# Reshaping a minibinder against spermidine N(1)-acetyltransferase

The target is spermidine N(1)-acetyltransferase from Campylobacterales. Nothing here is measured: structures and binding effects alike are computational predictions.

Target sequence: MKLIGEHLYLRPLHVNDALGDYPSWLNDRVVCQYNSHGDTLYTQEMALSYIQSMQNNLTCKVFAMCDKTSDKHIGNIALQAISPKNKSAEFAILLGDKAYWGKGLSKEAGKLLLDYGFDFLKLHRIYCGTSEANVPMQHLARSLGMELEGRRKEALLKHENFYDVLEYGIVQKPIQNRSTSDIES

Starting binder: SDDDDDSVDSDGHMSKKTAKKQVKLLNAKMRKFVKSAENGDPEDARKYVKEIEKILKFLMKNPSPKQRKIIKDQQKTFKKLLKEMKELEEENQ

Predicted complex (target, then binder):
Amino acid sequence: MKLIGEHLYLRPLHVNDALGDYPSWLNDRVVCQYNSHGDTLYTQEMALSYIQSMQNNLTCKVFAMCDKTSDKHIGNIALQAISPKNKSAEFAILLGDKAYWGKGLSKEAGKLLLDYGFDFLKLHRIYCGTSEANVPMQHLARSLGMELEGRRKEALLKHENFYDVLEYGIVQKPIQNRSTSDIES
Amino acid sequence: SDDDDDSVDSDGHMSKKTAKKQVKLLNAKMRKFVKSAENGDPEDARKYVKEIEKILKFLMKNPSPKQRKIIKDQQKTFKKLLKEMKELEEENQ
């Protein structure tokens, strides 16, 4: 299954992705400067185990972000913590190839994934949390139509500093409901 | 001399240049193994297994402690790929 954009496409992770650049992104201090990765060695075997665990996974849907022209695997994007009961999931993205930064590709990939989540998975709500220091992710969340919903004080420890985590969310546009049933009558 | 073997460093361990080259080759062969197995080509798949085993044997001759960790990780990766591709073959029969 592929989700086709203008400059990239999303496809399921494949076991050969563990044999490419993917594991190195999680060991790159700049790529991981705002998350919990990059401080502990992430191995090729760990990447393979993750990819294998995603096969037939009902609570996480991860995709490889690929350059449409070269087919190069440049990042990963996911809906995780999928709750069928609450019709919700957490959005996560890592654009691992620095040569592809600053080109609007995260927004393009994010739109594809949100459409997949709302239209195919029938989700009602998609959310994400990010460090107060991660301004690019905050801009991405807003550009995807997410709203700031809260701030968890000092919820992230990175390099001996505590950071607040900003919580963003978006709900599927409600079907217009103009009845008085919303007002018990 | 120009014929000097630079595959071994001053400590008797495999040189960083040789290790990097062989690890890259190993990854390429593992990717070809996976493709051959998925395409249902057991002769090619077995050929790549033999090539992979030869590269791993070479890498284990005199690795530094750091190199040994990387090589062991690749051994674990290959073992998992072998298991998955064998299971895929059985499902397709």

The 93-residue binder lays its first and third helices against the target. On helix 1, Met30, Arg31 and Val34 cover target Val15, Asn16 and Leu19, flanked by hydrogen bonds from Asn27 and Glu38. On helix 3, Asp73, Lys76, Thr77 and Lys80 gather around target Thr43, Gln44 and Glu45. Farther along, binder Leu81 meets a hydrophobic patch and Glu84 reaches a pair of glutamines.

Each trial modifies the template, meaning the best design so far, and changes carry forward only when the variant improves on it.

## 1. Glu38Ser + Gln74Ser

Binder Glu38 hydrogen-bonds to target His14, while Gln74 grazes target Gln44. The predicted effect on binding is negative. Ser74 still grazes its neighbor, but Ser38 has no stable partner, so the lost histidine bond is the likelier cost.

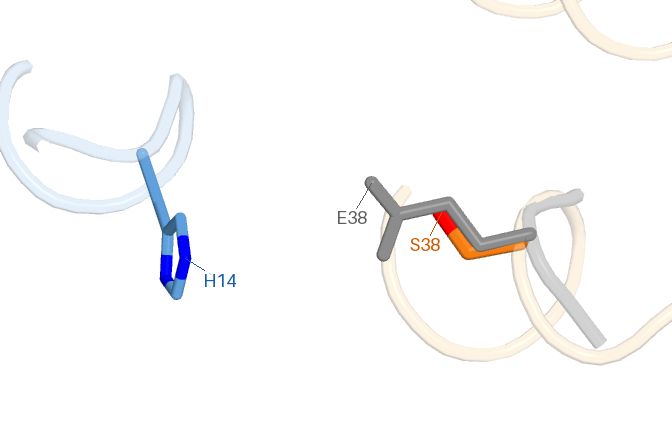
Glu38Ser beside target His14, with the old side chain gray, the new one orange and target residues blue. Each close-up shows one of several predicted models, with close polar atoms joined by dashes; the text counts only contacts that most of the models share.

## 2. Met30Phe + Leu81Lys

Met30 rests on target Leu19, and Leu81 on target Val15 and Leu48. Predicted binding goes down sharply. The variant cannot be placed reliably; a charge on the hydrophobic patch is a plausible cause, as is crowding by the ring.

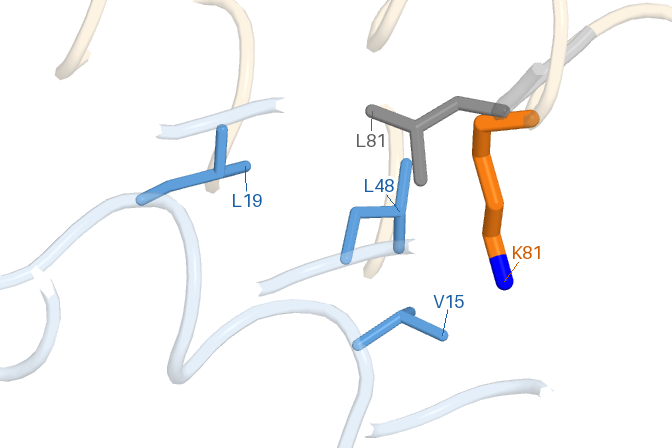
Leu81Lys laid onto the template's pose, with target Val15, Leu19 and Leu48.

## 3. Val34Tyr + Gln74Thr

Val34 sits against target Val15 and Asn16, and Gln74 at the fringe of target Gln44. The modeled complex suggests much looser binding. Thr74 stays marginal, while Tyr34 lies on target His14 and Val15. Binder Leu81 loses target Val15 and Glu84 loses target Gln55, as though the ring displaces helix 3.

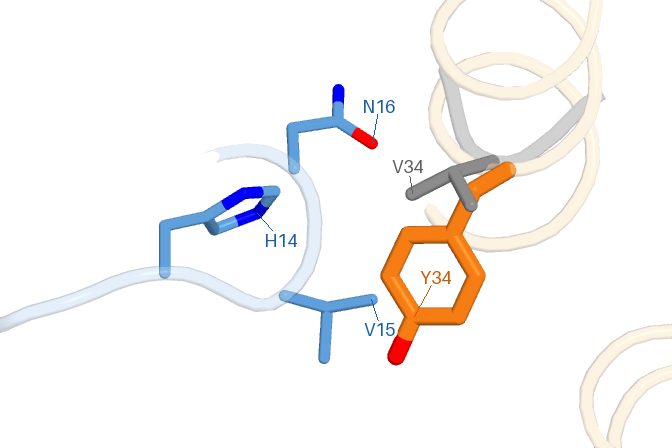
Val34Tyr with target His14, Val15 and Asn16.

## 4. Val34His + Asp73Ser

Val34 covers target Val15 and Asn16; Asp73 hydrogen-bonds to target Thr43 and the backbone of Gln44 and Glu45. Set against the template, the variant's computed binding is far inferior.

His34 adds a bond to target Asn16, but Ser73 keeps only the Glu45 backbone bond, and binder Leu81 leaves its patch. Aspartate suits the exposed amides at the start of a target helix, so weaker capping may contribute alongside histidine's bulk.

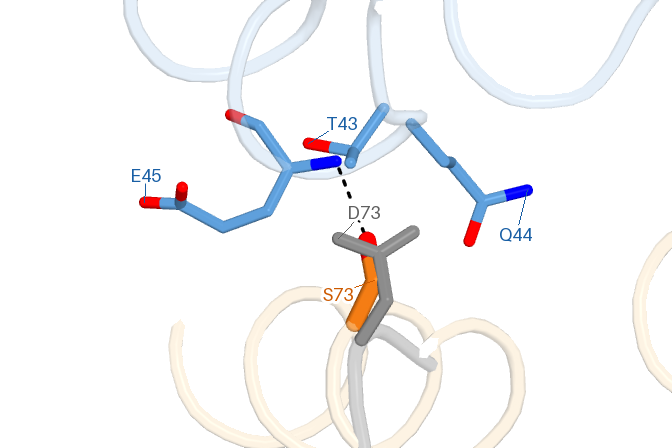
Asp73Ser with target Thr43, Gln44 and Glu45.

## 5. Glu43Lys + Asp44Ser + Lys76Arg + Thr77Val

Binder Glu43 and Asp44, on helix 2, have no lasting target contact. Lys76 leans on target Glu45, and Thr77 hydrogen-bonds to target Gln44 and the Glu45 backbone. The predicted effect is positive, and all four changes enter the template.

Arg76 forms a salt bridge with target Glu45, Val77 nestles against target Gln44 and Glu45, and the helix 2 pair stays uninvolved. Charge pairing or nonpolar packing could explain the gain, but neither is isolated.

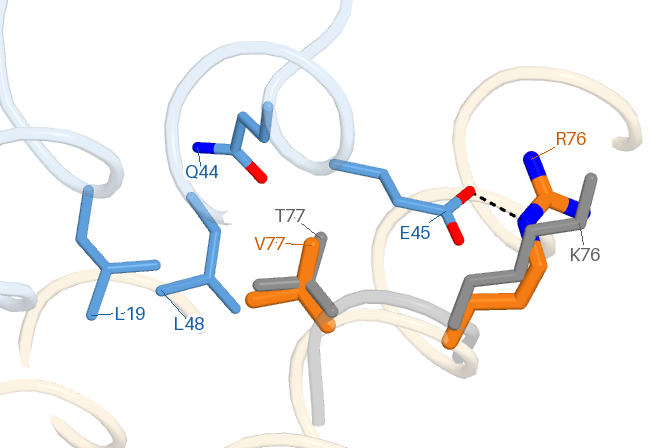
Thr77Val + Lys76Arg with target Leu19, Gln44, Glu45 and Leu48.

## 6. Glu38Asp + Lys80Phe + Leu81Ile + Glu84Arg

Glu38 bonds to target His14, Lys80 pairs with target Glu45, Leu81 covers target Val15 and Leu48, and Glu84 bonds to target Gln52 and Gln55. Expected binding falls steeply.

Asp38 keeps its bond, but Phe80 gives up the salt bridge, Ile81 shifts to target Leu19, and Arg84 makes only glancing contact. Binder Asp73 also loses its bonds to the target backbone, suggesting that helix 3 sits differently.

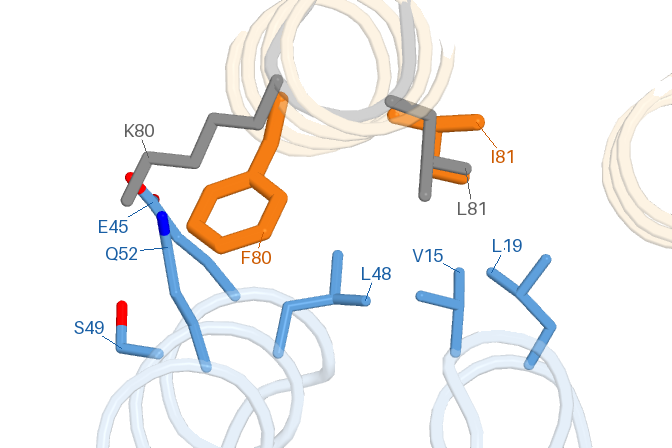
Lys80Phe + Leu81Ile with target Val15, Leu19, Glu45, Leu48, Ser49 and Gln52.

## 7. Glu38Leu + Glu84Phe

Both glutamates make hydrogen bonds, Glu38 to target His14 and Glu84 to target Gln52 and Gln55. Modeling suggests that the pair greatly loosens binding. Leu38 finds no steady partner and Phe84 turns to target Val15, packing that apparently cannot compensate for the contacts given up.

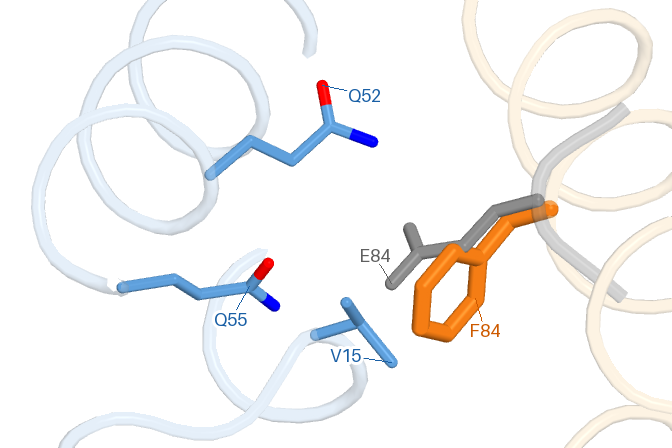
Glu84Phe with target Val15, Gln52 and Gln55.

## 8. Ala19Phe + Glu84Gln

Binder Ala19 lies off the interface on helix 1; Glu84 links target Gln52 and Gln55. Predicted binding is about indistinguishable from the template's, so neither change is kept. Phe19 stays uninvolved and Gln84 bonds only to target Gln52, hinting that the charge and the Gln55 bond are dispensable.

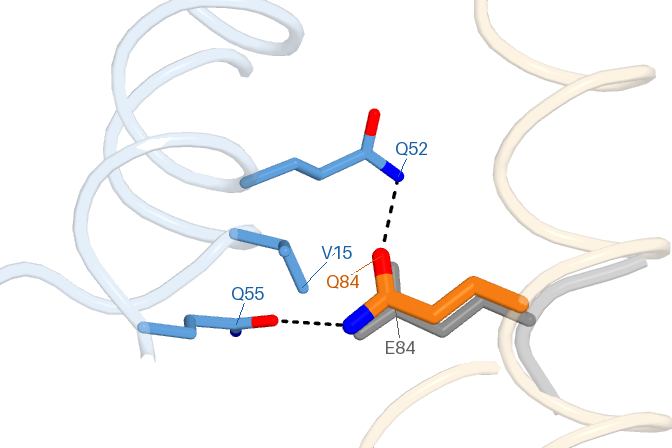
Glu84Gln with target Val15, Gln52 and Gln55.

## 9. Met30Gln + Val34Ile

Met30 contacts target Leu19, and Val34 target Val15 and Asn16. The computed effect on binding is negative. Gln30 retains its partner, but Ile34 and binder Arg31 lose target Asn16, and Asn27 loses target Gln44. Added polarity at 30 or bulk at 34 may unsettle helix 1.

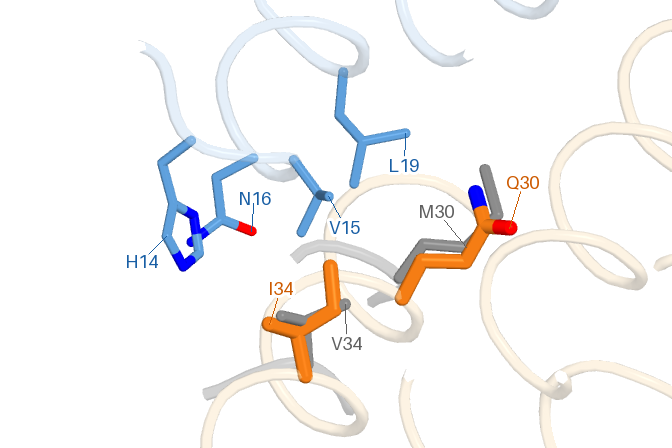
Val34Ile + Met30Gln with target His14, Val15, Asn16 and Leu19.

## 10. Lys35Arg + Glu84Leu

Lys35, on helix 1, has no regular partner, whereas Glu84 bonds to target Gln52 and Gln55. Predicted binding goes up, and this becomes the template. Arg35 hydrogen-bonds to target His14 and Leu84 lies against target Gln52. Arginine's reach may help, or leucine may be cheaper than a carboxylate to strip of water.

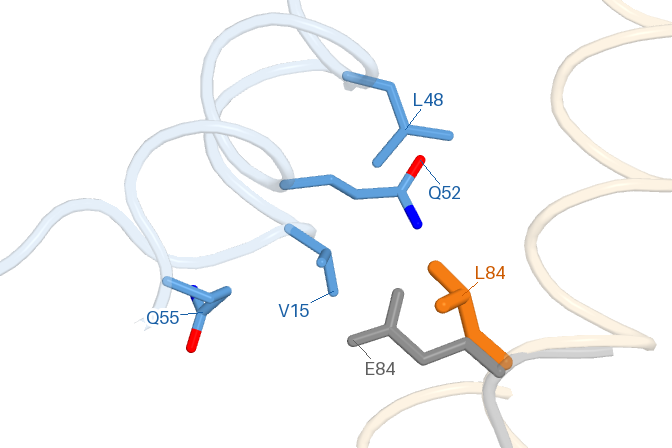
Glu84Leu with target Val15, Leu48, Gln52 and Gln55.

## 11. Leu56His + Gln74Asn

Leu56, on helix 2, does not engage the target, and Gln74 only brushes target Gln44. The modeled complex suggests tighter binding, so both changes are kept.

The shorter Asn74 hydrogen-bonds to target Gln44, although Leu84 eases off target Gln52. A better-placed amide is the natural inference, but His56, still without a target partner, could act through the fold.

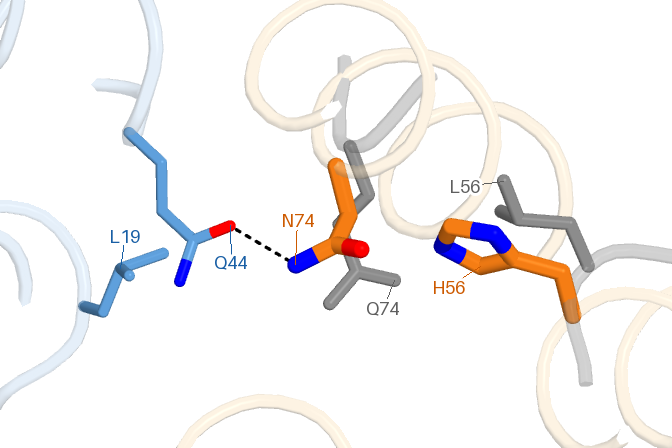
Gln74Asn + Leu56His with target Leu19 and Gln44.

## 12. Val77Pro + Leu81Ile

Val77 presses on target Gln44 and Glu45, and Leu81 on target Val15 and Leu48. Against the template, expected binding is far inferior. No trustworthy pose emerges. Proline probably disrupts helix 3, and the beta-branched isoleucine may fit poorly too.

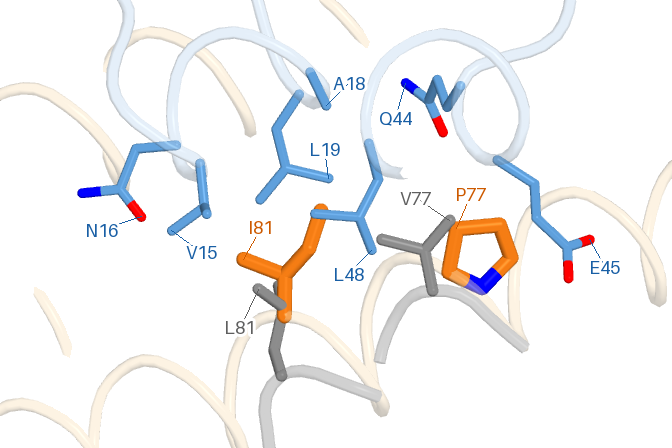
Leu81Ile + Val77Pro with target residues including Val15, Leu19, Gln44, Glu45 and Leu48.

## 13. His13Tyr + Arg35Lys + Lys43Glu + Arg76Lys

Binder His13, in a loop, and Lys43 are outside the interface. Arg35 bonds to target His14, and Arg76 pairs with target Glu45. The predicted effect is roughly neutral, and the template stands.

Tyr13 and Glu43 remain uninvolved, Lys35 merely skims target Asn16, and Lys76 touches target Glu45 without a salt bridge. The arginines thus look replaceable, pointing indirectly to Val77 and Leu84 in the earlier gains.

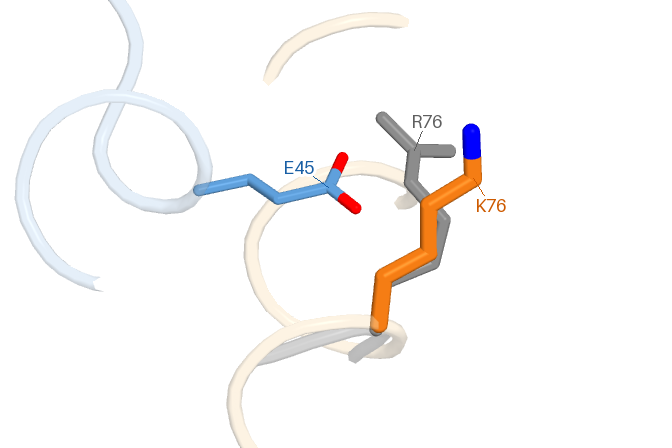
Arg76Lys with target Glu45.

## 14. Ala19Leu + Arg35Lys + Ser64Asn + Leu84Glu

Binder Ala19 and loop residue Ser64 lack target partners. Arg35 holds target His14, and Leu84 lightly touches target Val15 and Gln52. Computed binding goes down a long way.

Positions 19 and 64 stay uninvolved, Lys35 releases the histidine, and Glu84 regains its bonds to target Gln52 and Gln55. Since Arg35Lys is tolerated in trial 13, the cost of desolvating Glu84 is a suspect, though the contacts alone do not explain the drop.

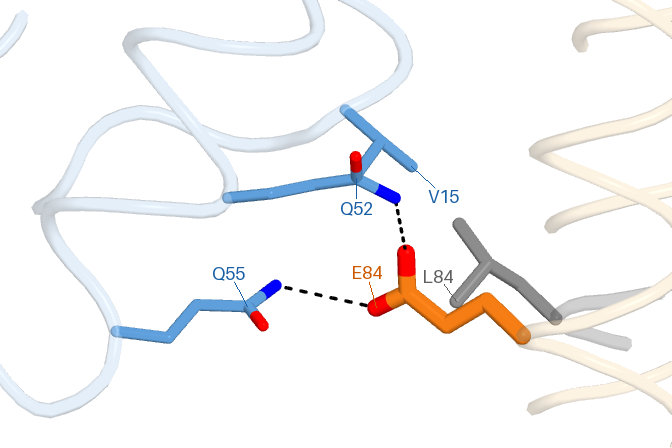
Leu84Glu with target Val15, Gln52 and Gln55.

## 15. Val34Glu + Leu84Ala

Val34 now rests on target Asn16, with Leu84 skirting target Val15 and Gln52. Modeling points to far looser binding. With no dependable pose, the reason is a guess: glutamate may not suit valine's snug site, and alanine offers less nonpolar surface.

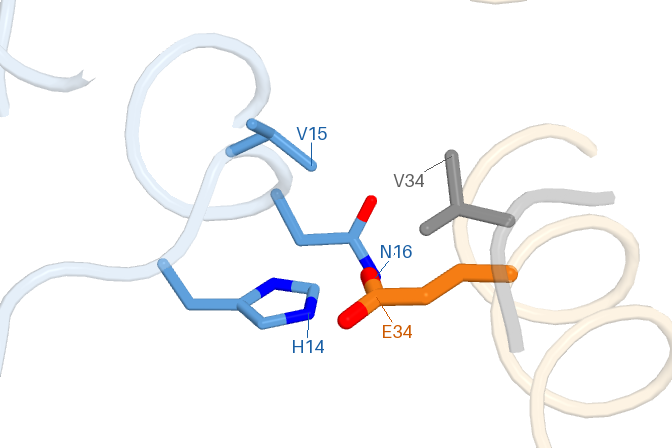
Val34Glu laid onto the template's pose, with target His14, Val15 and Asn16.

## 16. Asn74Leu + Leu84Asn

Asn74 bonds to target Gln44, while Leu84 grazes target Val15 and Gln52. The variant's predicted binding is much inferior to the template's. Leu74's side chain cannot make that bond, and Asn84 hardly reaches target Gln52. This fits a useful amide at 74, although added polarity at 84 may share the blame.

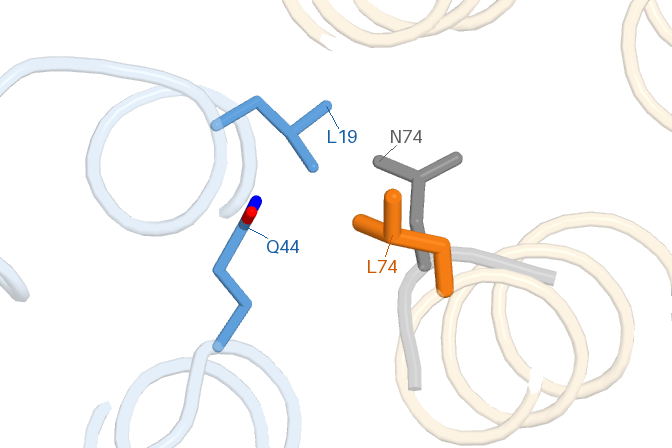
Asn74Leu with target Leu19 and Gln44.

## 17. Ile55Val + Gln75Met

Neither binder Ile55, on helix 2, nor Gln75, on helix 3, steadily contacts the target. The expected effect on binding is negative. The replacements are equally detached, yet Asn27 loses target Leu19 and Asp73 loses target Thr43, perhaps because the binder's internal packing shifts.

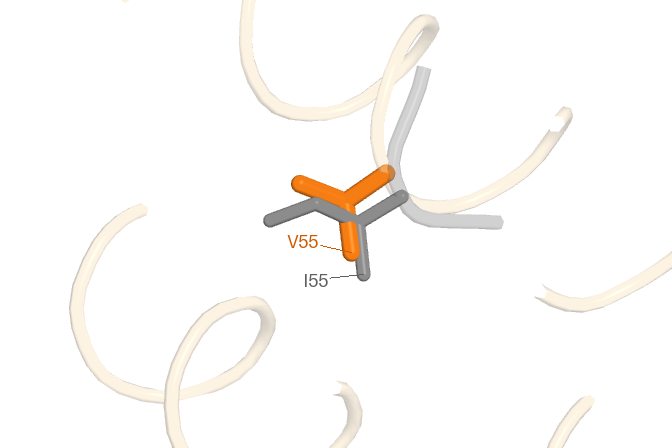
Ile55Val, with no target residue close enough to draw.

## 18. Asn27Thr + Arg35Tyr

Asn27 touches target Leu19 and bonds to target Gln44; Arg35 engages target His14. Predicted binding drops heavily. Thr27 keeps the packing but not the bond, Tyr35 has no settled contact, and binder Arg31 loses its bonds to target Asn16 and Leu19. Helix 1's polar network seems to weaken as a whole.

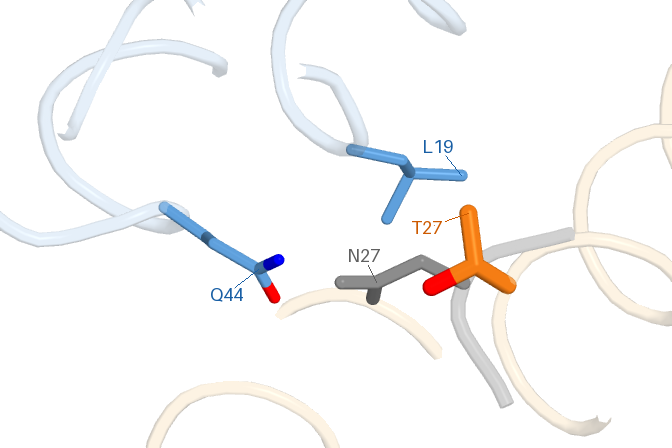
Asn27Thr with target Leu19 and Gln44.

## What this target wants

The best design comes from trial 11 and is predicted to bind far better than the start, with a confidently modeled interface. It carries Lys35Arg + Glu43Lys + Asp44Ser + Leu56His + Gln74Asn + Lys76Arg + Thr77Val + Glu84Leu.

Final binder: SDDDDDSVDSDGHMSKKTAKKQVKLLNAKMRKFVRSAENGDPKSARKYVKEIEKIHKFLMKNPSPKQRKIIKDNQRVFKKLLKLMKELEEENQ

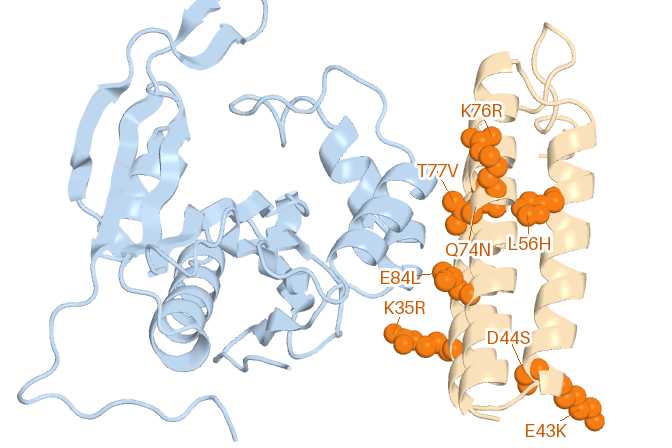
The whole final complex, with the target pale blue, the binder pale orange and side chains that differ from the start as orange spheres.

Because changes always come in groups, preferences at single positions are inferences. The predictions favor nonpolar side chains of modest size: binder Met30, Val34 and Leu81 over target Val15, Asn16, Leu19 and Leu48, Val77 against target Gln44 and Glu45, and leucine at the edge position 84.

Around these, they favor well-placed polar groups: Asp73 capping the target helix at Thr43, Asn27 and Asn74 bonding to target Gln44, Arg31 holding target Asn16 and Leu19, Glu38 meeting target His14, and Lys80 pairing with target Glu45. Either arginine or lysine appears to serve at binder positions 35 and 76.

They disfavor variants with bulk or charge at binder position 34, lysine or isoleucine at 81, proline in helix 3, or side chains that give up the hydrogen bonds at 27, 38, 73 and 74.